Nanobody replacements against UPF0235 protein E6I75_10040

The target was UPF0235 protein E6I75_10040 from a Chloroflexota bacterium, possibly one domain of it.

Target sequence: MLRLAVLAHPAARVERVELLDDASLGVWVRARPVEGQANVAIERAIALALGLRSRQVRMVGGSTSRRKIVEIDLPSRAVLEDRLGTRPTT

Starting nanobody, numbered sequentially: QVQLQESGGGLVQAGGSLRLSCAGSGRLSDSFSVAWFRQAPGKEREFVSSIFWDLGLTVYRDSVKGRFTIARDNAANAVYLQMNSLKPEDTAVYYCAARDLDTGKRYWGQGTQVTVSS

The predicted pose of the binder on its target:
Amino acid sequence: MLRLAVLAHPAARVERVELLDDASLGVWVRARPVEGQANVAIERAIALALGLRSRQVRMVGGSTSRRKIVEIDLPSRAVLEDRLGTRPTT
Amino acid sequence: QVQLQESGGGLVQAGGSLRLSCAGSGRLSDSFSVAWFRQAPGKEREFVSSIFWDLGLTVYRDSVKGRFTIARDNAANAVYLQMNSLKPEDTAVYYCAARDLDTGKRYWGQGTQVTVSS
């Protein structure tokens, strides 16, 4: 299980997920910034980007509507990086 | 505008400890993340650790988990990296970087050398 910070961008024109160099995820979703709608869309977008089922990504916290914590059912950060197509730095 | 300054680097024997500090010239608000990176000669810069203060979240590179601890001191407007059980492979220039999570803008320090002798 991994915990990562999410920087959420609701009401975006294009949906995408990006691993940032500080080990956070930038997540763009079309859903409006109504908290329940955006949270579900964020979980779904991350799961899709990682090739996971939706229940393998859970919102577990946050400080604002844009700054969230997700828990991801993957064994390591290296596996996450590999699934996103990002090569790890040594 | 934020300017970052690292300190605390130096020469230490394997098994020893160092504490790096990253101080900001401007206030590092709760909306900033701070991360440590390192770069050894002939290698790519690599992520070491990050802290997301308003989320209460810290992240570590697998090879430093259990040996390094990142922490924030709000009174000092600084972030620390406590490095214990140092190994020669930890030898690198260590950089701190801040990201304003509201704008995405990143700010870099100039680096501090850590040398771990066997």

The site was a set of strands bearing Ala5, Leu7 and Ser24, flanked by an acidic loop (Asp21, Asp22) and a basic stretch (Arg66, Arg67). All structures and binding changes came from computational modelling, and none was measured. Each design was compared with the parent sequence, the best one up to that point.

R106A replaced a CDR3 arginine that formed a salt bridge with target Asp21. The replacement was predicted to leave affinity as it was, and was not kept. Ala106 made no steady contact, so the bridge seemed dispensable, perhaps because binder Arg99 also paired with Asp21.

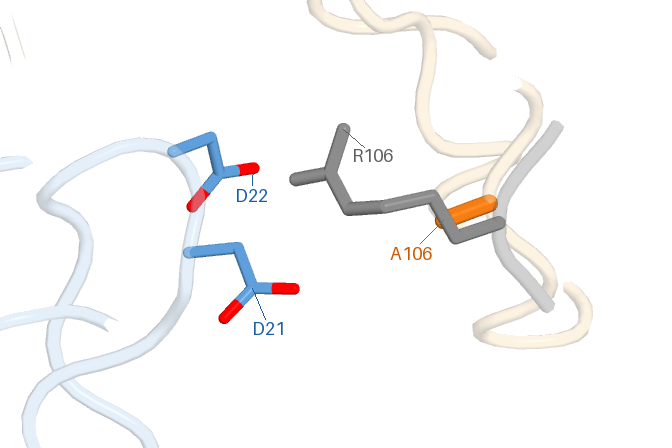
R106A near target Asp21 and Asp22, with the old side chain gray, the new one orange and target residues blue. The close-ups each come from a single predicted structure, whose polar contacts are dashed; the description keeps to bonds found in a majority of the models.

S31L/L101Y changed a CDR1 serine that grazed target Arg67 and a CDR3 leucine that lay against Leu7 and Arg67. Predicted binding improved, and this design became the parent sequence. Leu31 still only grazed Arg67, while Tyr101 kept the leucine's contacts and added Arg66. Binder Phe32 also settled onto target Val6, Leu7 and Ser24, although binder Asp54 left Ser63. A broad ring may suit the long arginine side chains, but neither replacement was tried alone.

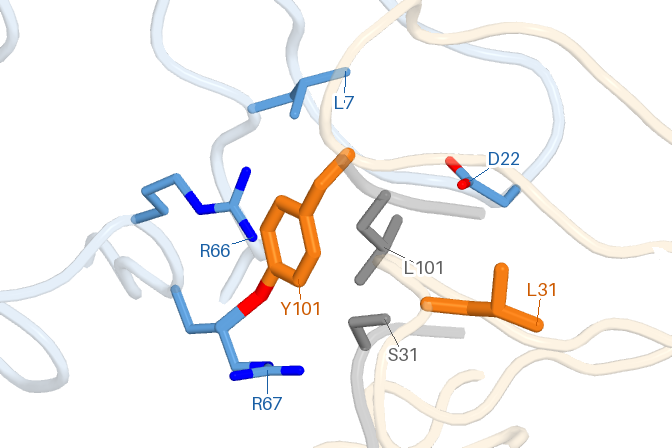
S31L/L101Y with target Leu7, Asp22, Arg66 and Arg67.

D102P replaced a CDR3 aspartate that, in this parent, formed a salt bridge with target Arg66. The variant was predicted to bind more favorably, and it was carried forward. Pro102 only brushed target Leu7 and His9, so contacts did not explain the gain. Proline may have steadied the loop in a useful shape.

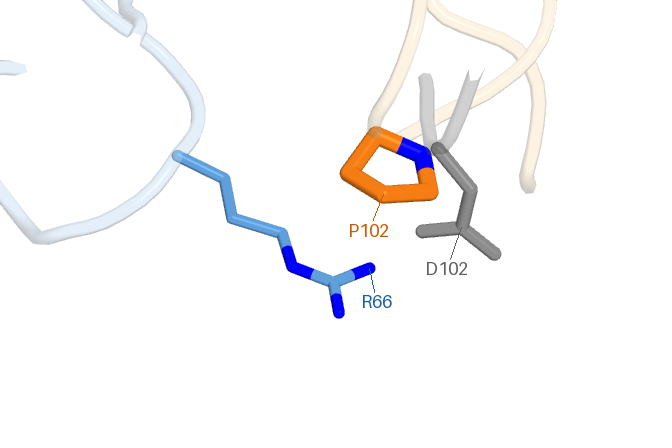
D102P beside target Arg66.

F52Y added a hydroxyl to a CDR2 ring resting on target Ala5, Asp22 and Ser24. In silico, predicted affinity declined, and Phe52 stayed. Tyr52 traded its packing on Asp22 for a hydrogen bond to that residue's backbone, and binder Ser50 also lost its packing there. The new bond apparently did not repay the disturbed fit.

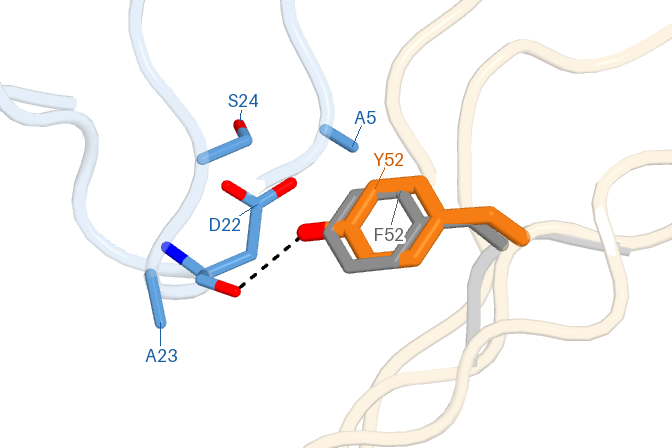
F52Y with target Ala5, Asp22, Ala23 and Ser24.

R106P returned to the CDR3 arginine paired with target Asp21. It was predicted to weaken affinity and was dropped. Pro106 made no steady contact, binder Ser33 and Ser50 lost their hydrogen bonds to target Asp22, and binder Phe37 left Asp21. Since alanine had been tolerated, proline's backbone constraint was a likelier cause than the missing charge.

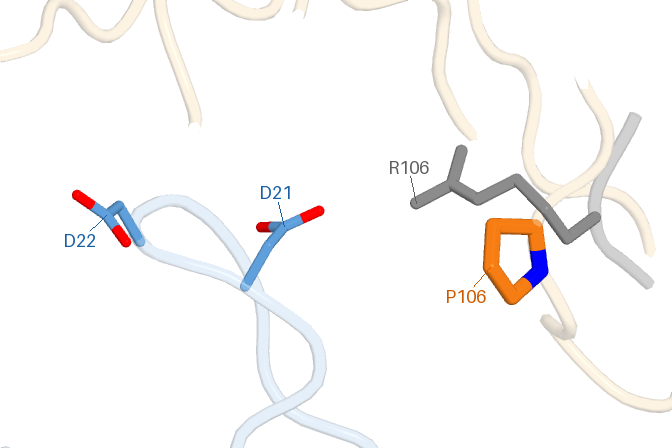
R106P near target Asp21 and Asp22.

S50I replaced a CDR2 serine that sat against target Asp22 and hydrogen-bonded to its backbone. Modelled binding was reduced, so the parent sequence stood. Ile50 still touched Asp22 but could not make the bond, and binder Ser33 lost its own bond to that residue. The spot appeared to need a small hydrogen-bond donor.

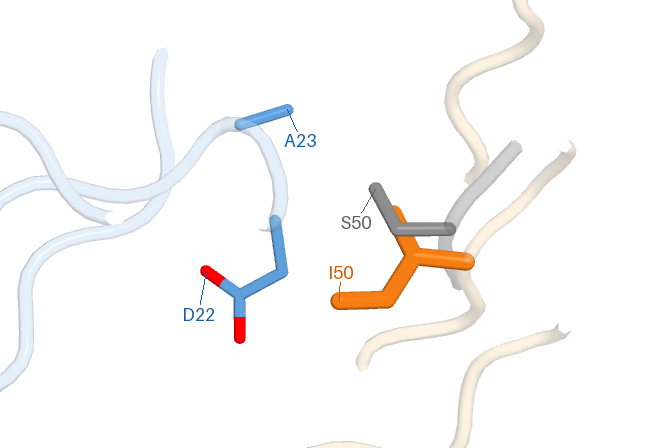
S50I with target Asp22 and Ala23.

F32H changed the CDR1 ring covering target Ala5, Val6, Leu7 and Ser24. The variant was predicted to bind about as favorably as the parent sequence, and it was not adopted. His32 kept the packing on Leu7 and hydrogen-bonded to Ser24, which may have offset its smaller nonpolar footprint.

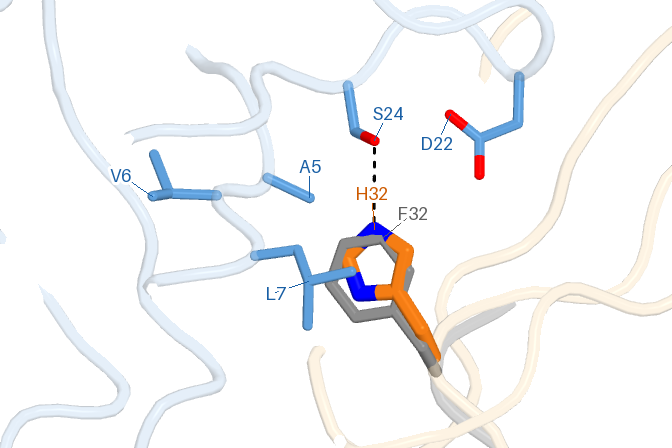
F32H with target Ala5, Val6, Leu7, Asp22 and Ser24.

G104I put a branched side chain on a CDR3 glycine that scarcely reached target Leu7. Computed affinity declined, and the glycine was retained. Ile104 did pack against Leu7, but CDR2 contacts rearranged, with binder Leu57 leaving target Arg3 and Leu4 for Ile69. The loop may have needed glycine's flexibility or small size.

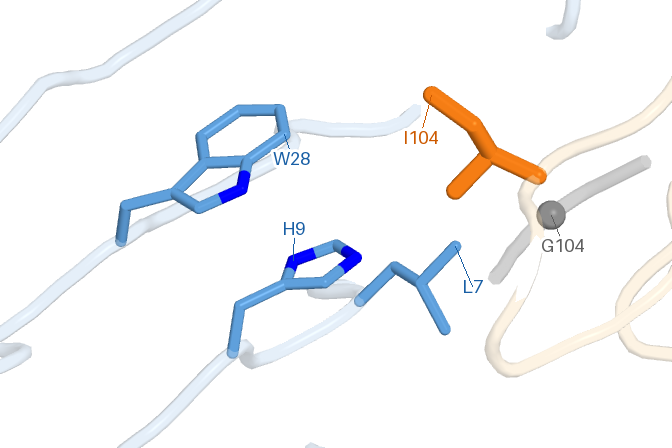
G104I with target Leu7, His9 and Trp28.

R99W replaced the CDR3 arginine that lay on target Leu20 and formed salt bridges with Asp21 and Asp22. It was predicted to weaken affinity and was set aside. Trp99 only skimmed the two aspartates, and binder Phe32 slipped off target Ala5 and Val6. A bulky neutral ring was probably a poor substitute for a positive charge facing this acidic loop.

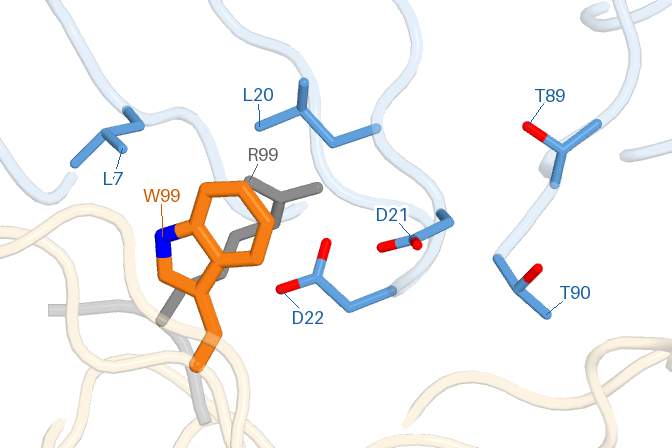
R99W with target Leu7, Leu20, Asp21, Asp22, Thr89 and Thr90.

D30Y/S50R changed a CDR1 aspartate at the fringe of target Arg67 and the CDR2 serine bonded to the Asp22 backbone. Predicted binding was greatly reduced, and neither replacement was kept. Arg50 formed salt bridges with target Asp21 and Asp22, and the Tyr30 backbone bonded to Arg66, but the nanobody shifted. Binder Ser33 lost its bond to Asp22 and binder Phe37 left Asp21. Arginine may have been too long for the space, though the two effects could not be separated.

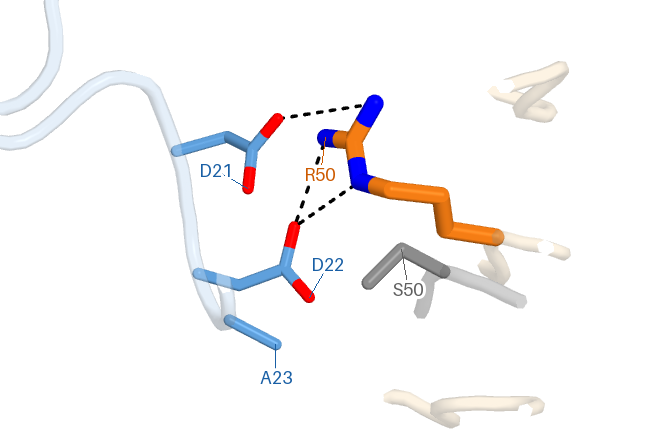
S50R with target Asp21, Asp22 and Ala23.

R99H again replaced the arginine bridging target Asp21 and Asp22. The variant was predicted to bind less favorably, and Arg99 stayed. His99 made only glancing contact with target Leu7, Leu20 and Asp22. Shorter and mostly uncharged, it lost the salt bridges as tryptophan had, suggesting that both reach and charge mattered.

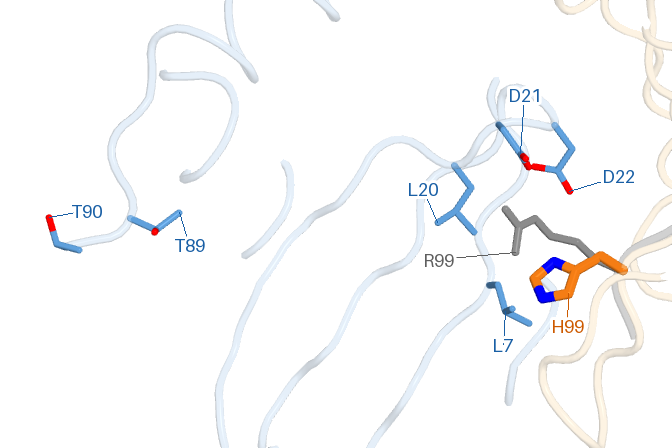
R99H with target Leu7, Leu20, Asp21, Asp22, Thr89 and Thr90.

S29H/S50D changed a CDR1 serine whose backbone bonded to target Arg67, along with the CDR2 serine bonded to Asp22. In silico, predicted affinity fell sharply, and the design was dropped. His29 hardly met Arg67, while Asp50 gave up the hydrogen bond and set its negative charge beside target Asp22. Repulsion was a plausible cause, but this pair alone could not establish it.

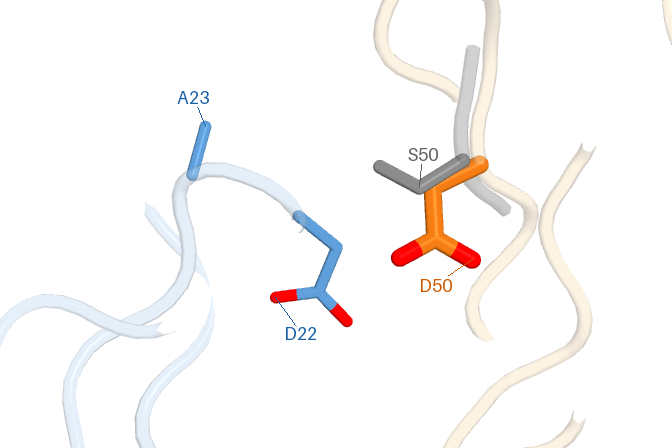
S50D with target Asp22 and Ala23.

T103L replaced a CDR3 threonine in light contact with target Leu7 and His9. It was predicted to weaken affinity greatly and was not kept. The model could not place the variant reliably, so there were no contacts to interpret. Leucine might have crowded the target surface or altered the loop.

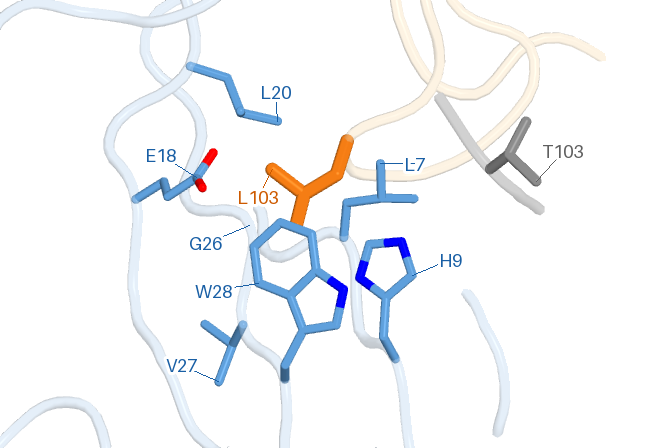
T103L laid onto the earlier design's pose, with target Leu7, His9, Glu18, Leu20, Gly26, Val27 and Trp28.

F32L replaced the CDR1 ring on target Ala5, Val6, Leu7 and Ser24 with an aliphatic side chain. Modelled binding was greatly reduced, and Phe32 remained. Leu32 held only Leu7. Because histidine had been tolerated, the position seemed to need a flat ring that reached Ser24, rather than hydrophobicity alone.

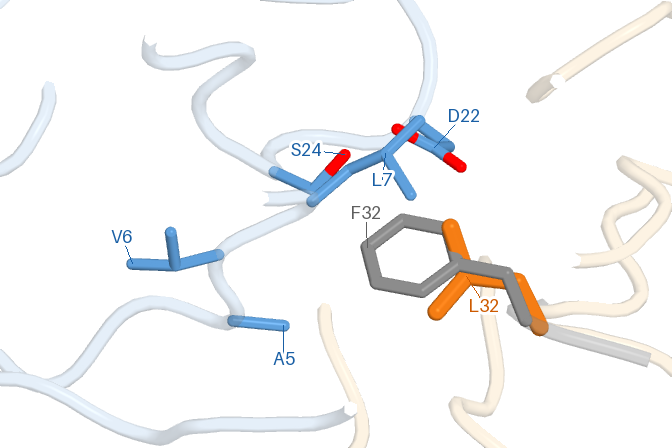
F32L with target Ala5, Val6, Leu7, Asp22 and Ser24.

D54S replaced a CDR2 aspartate that lay against target Arg67 and formed a salt bridge with it. The variant was predicted to bind more favorably, and it became the parent sequence. Ser54 hydrogen-bonded to both target Ser63 and Arg67. A small hydroxyl may have fitted this loop better, at a lower cost in shed water than a carboxylate.

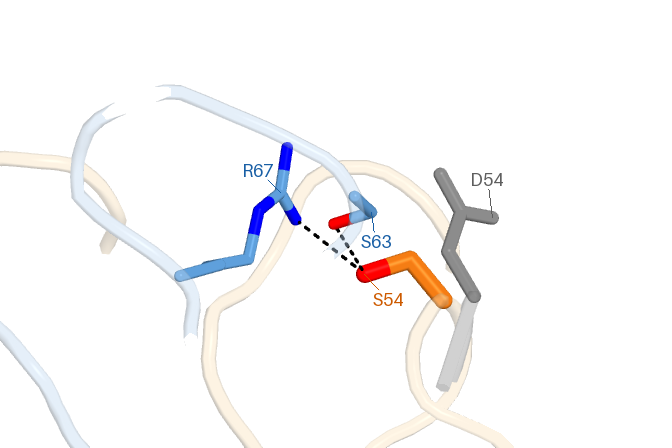
D54S with target Ser63 and Arg67.

S50D, now on its own, replaced the serine bonded to the backbone of target Asp22. Computed affinity declined steeply, and Ser50 was retained. Asp50 again put like charges together, and binder Phe52 again lost its packing on Asp22. This replacement was thus enough for a large predicted loss without S29H, probably through repulsion and the missing hydrogen bond.

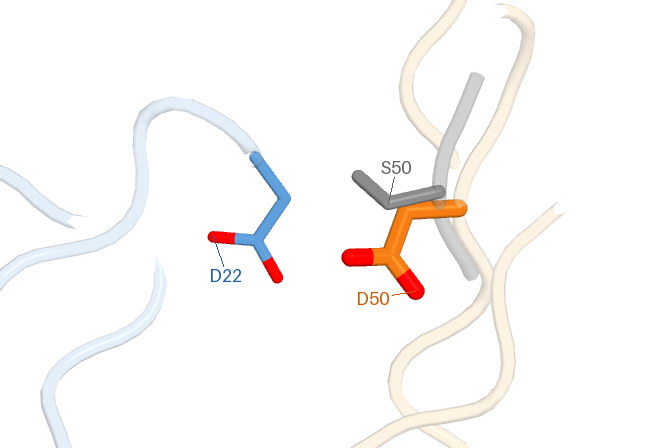
S50D beside target Asp22.

The best design carried S31L/D54S/L101Y/D102P. It was predicted to bind far better than the starting nanobody, with a confidently modelled interface.

Final sequence: QVQLQESGGGLVQAGGSLRLSCAGSGRLSDLFSVAWFRQAPGKEREFVSSIFWSLGLTVYRDSVKGRFTIARDNAANAVYLQMNSLKPEDTAVYYCAARDYPTGKRYWGQGTQVTVSS

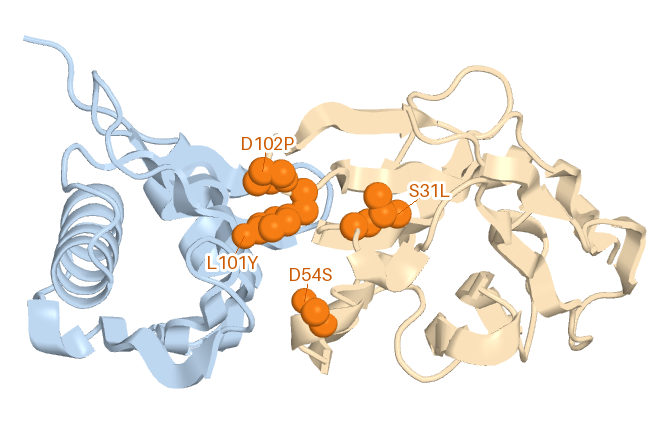
The final complex, with the target pale blue, the nanobody pale orange and side chains that differ from the start as orange spheres.

At the target's acidic loop, the predictions favored a long positive side chain at binder position 99 and a small hydroxyl at 50, with Ser33 also bonding to target Asp22. Over the strands they favored rings: phenylalanine or histidine at binder position 32, and phenylalanine over tyrosine at 52. Toward target Arg66 and Arg67, they preferred neutral Ser54 and Pro102 to salt-bridging aspartates, and favored Tyr101 together with Leu31. They argued against bulk or negative charge at binder position 50, neutral rings at 99, leucine at 32 or 103, isoleucine at 104 and proline at 106, although the salt bridge from 106 appeared expendable.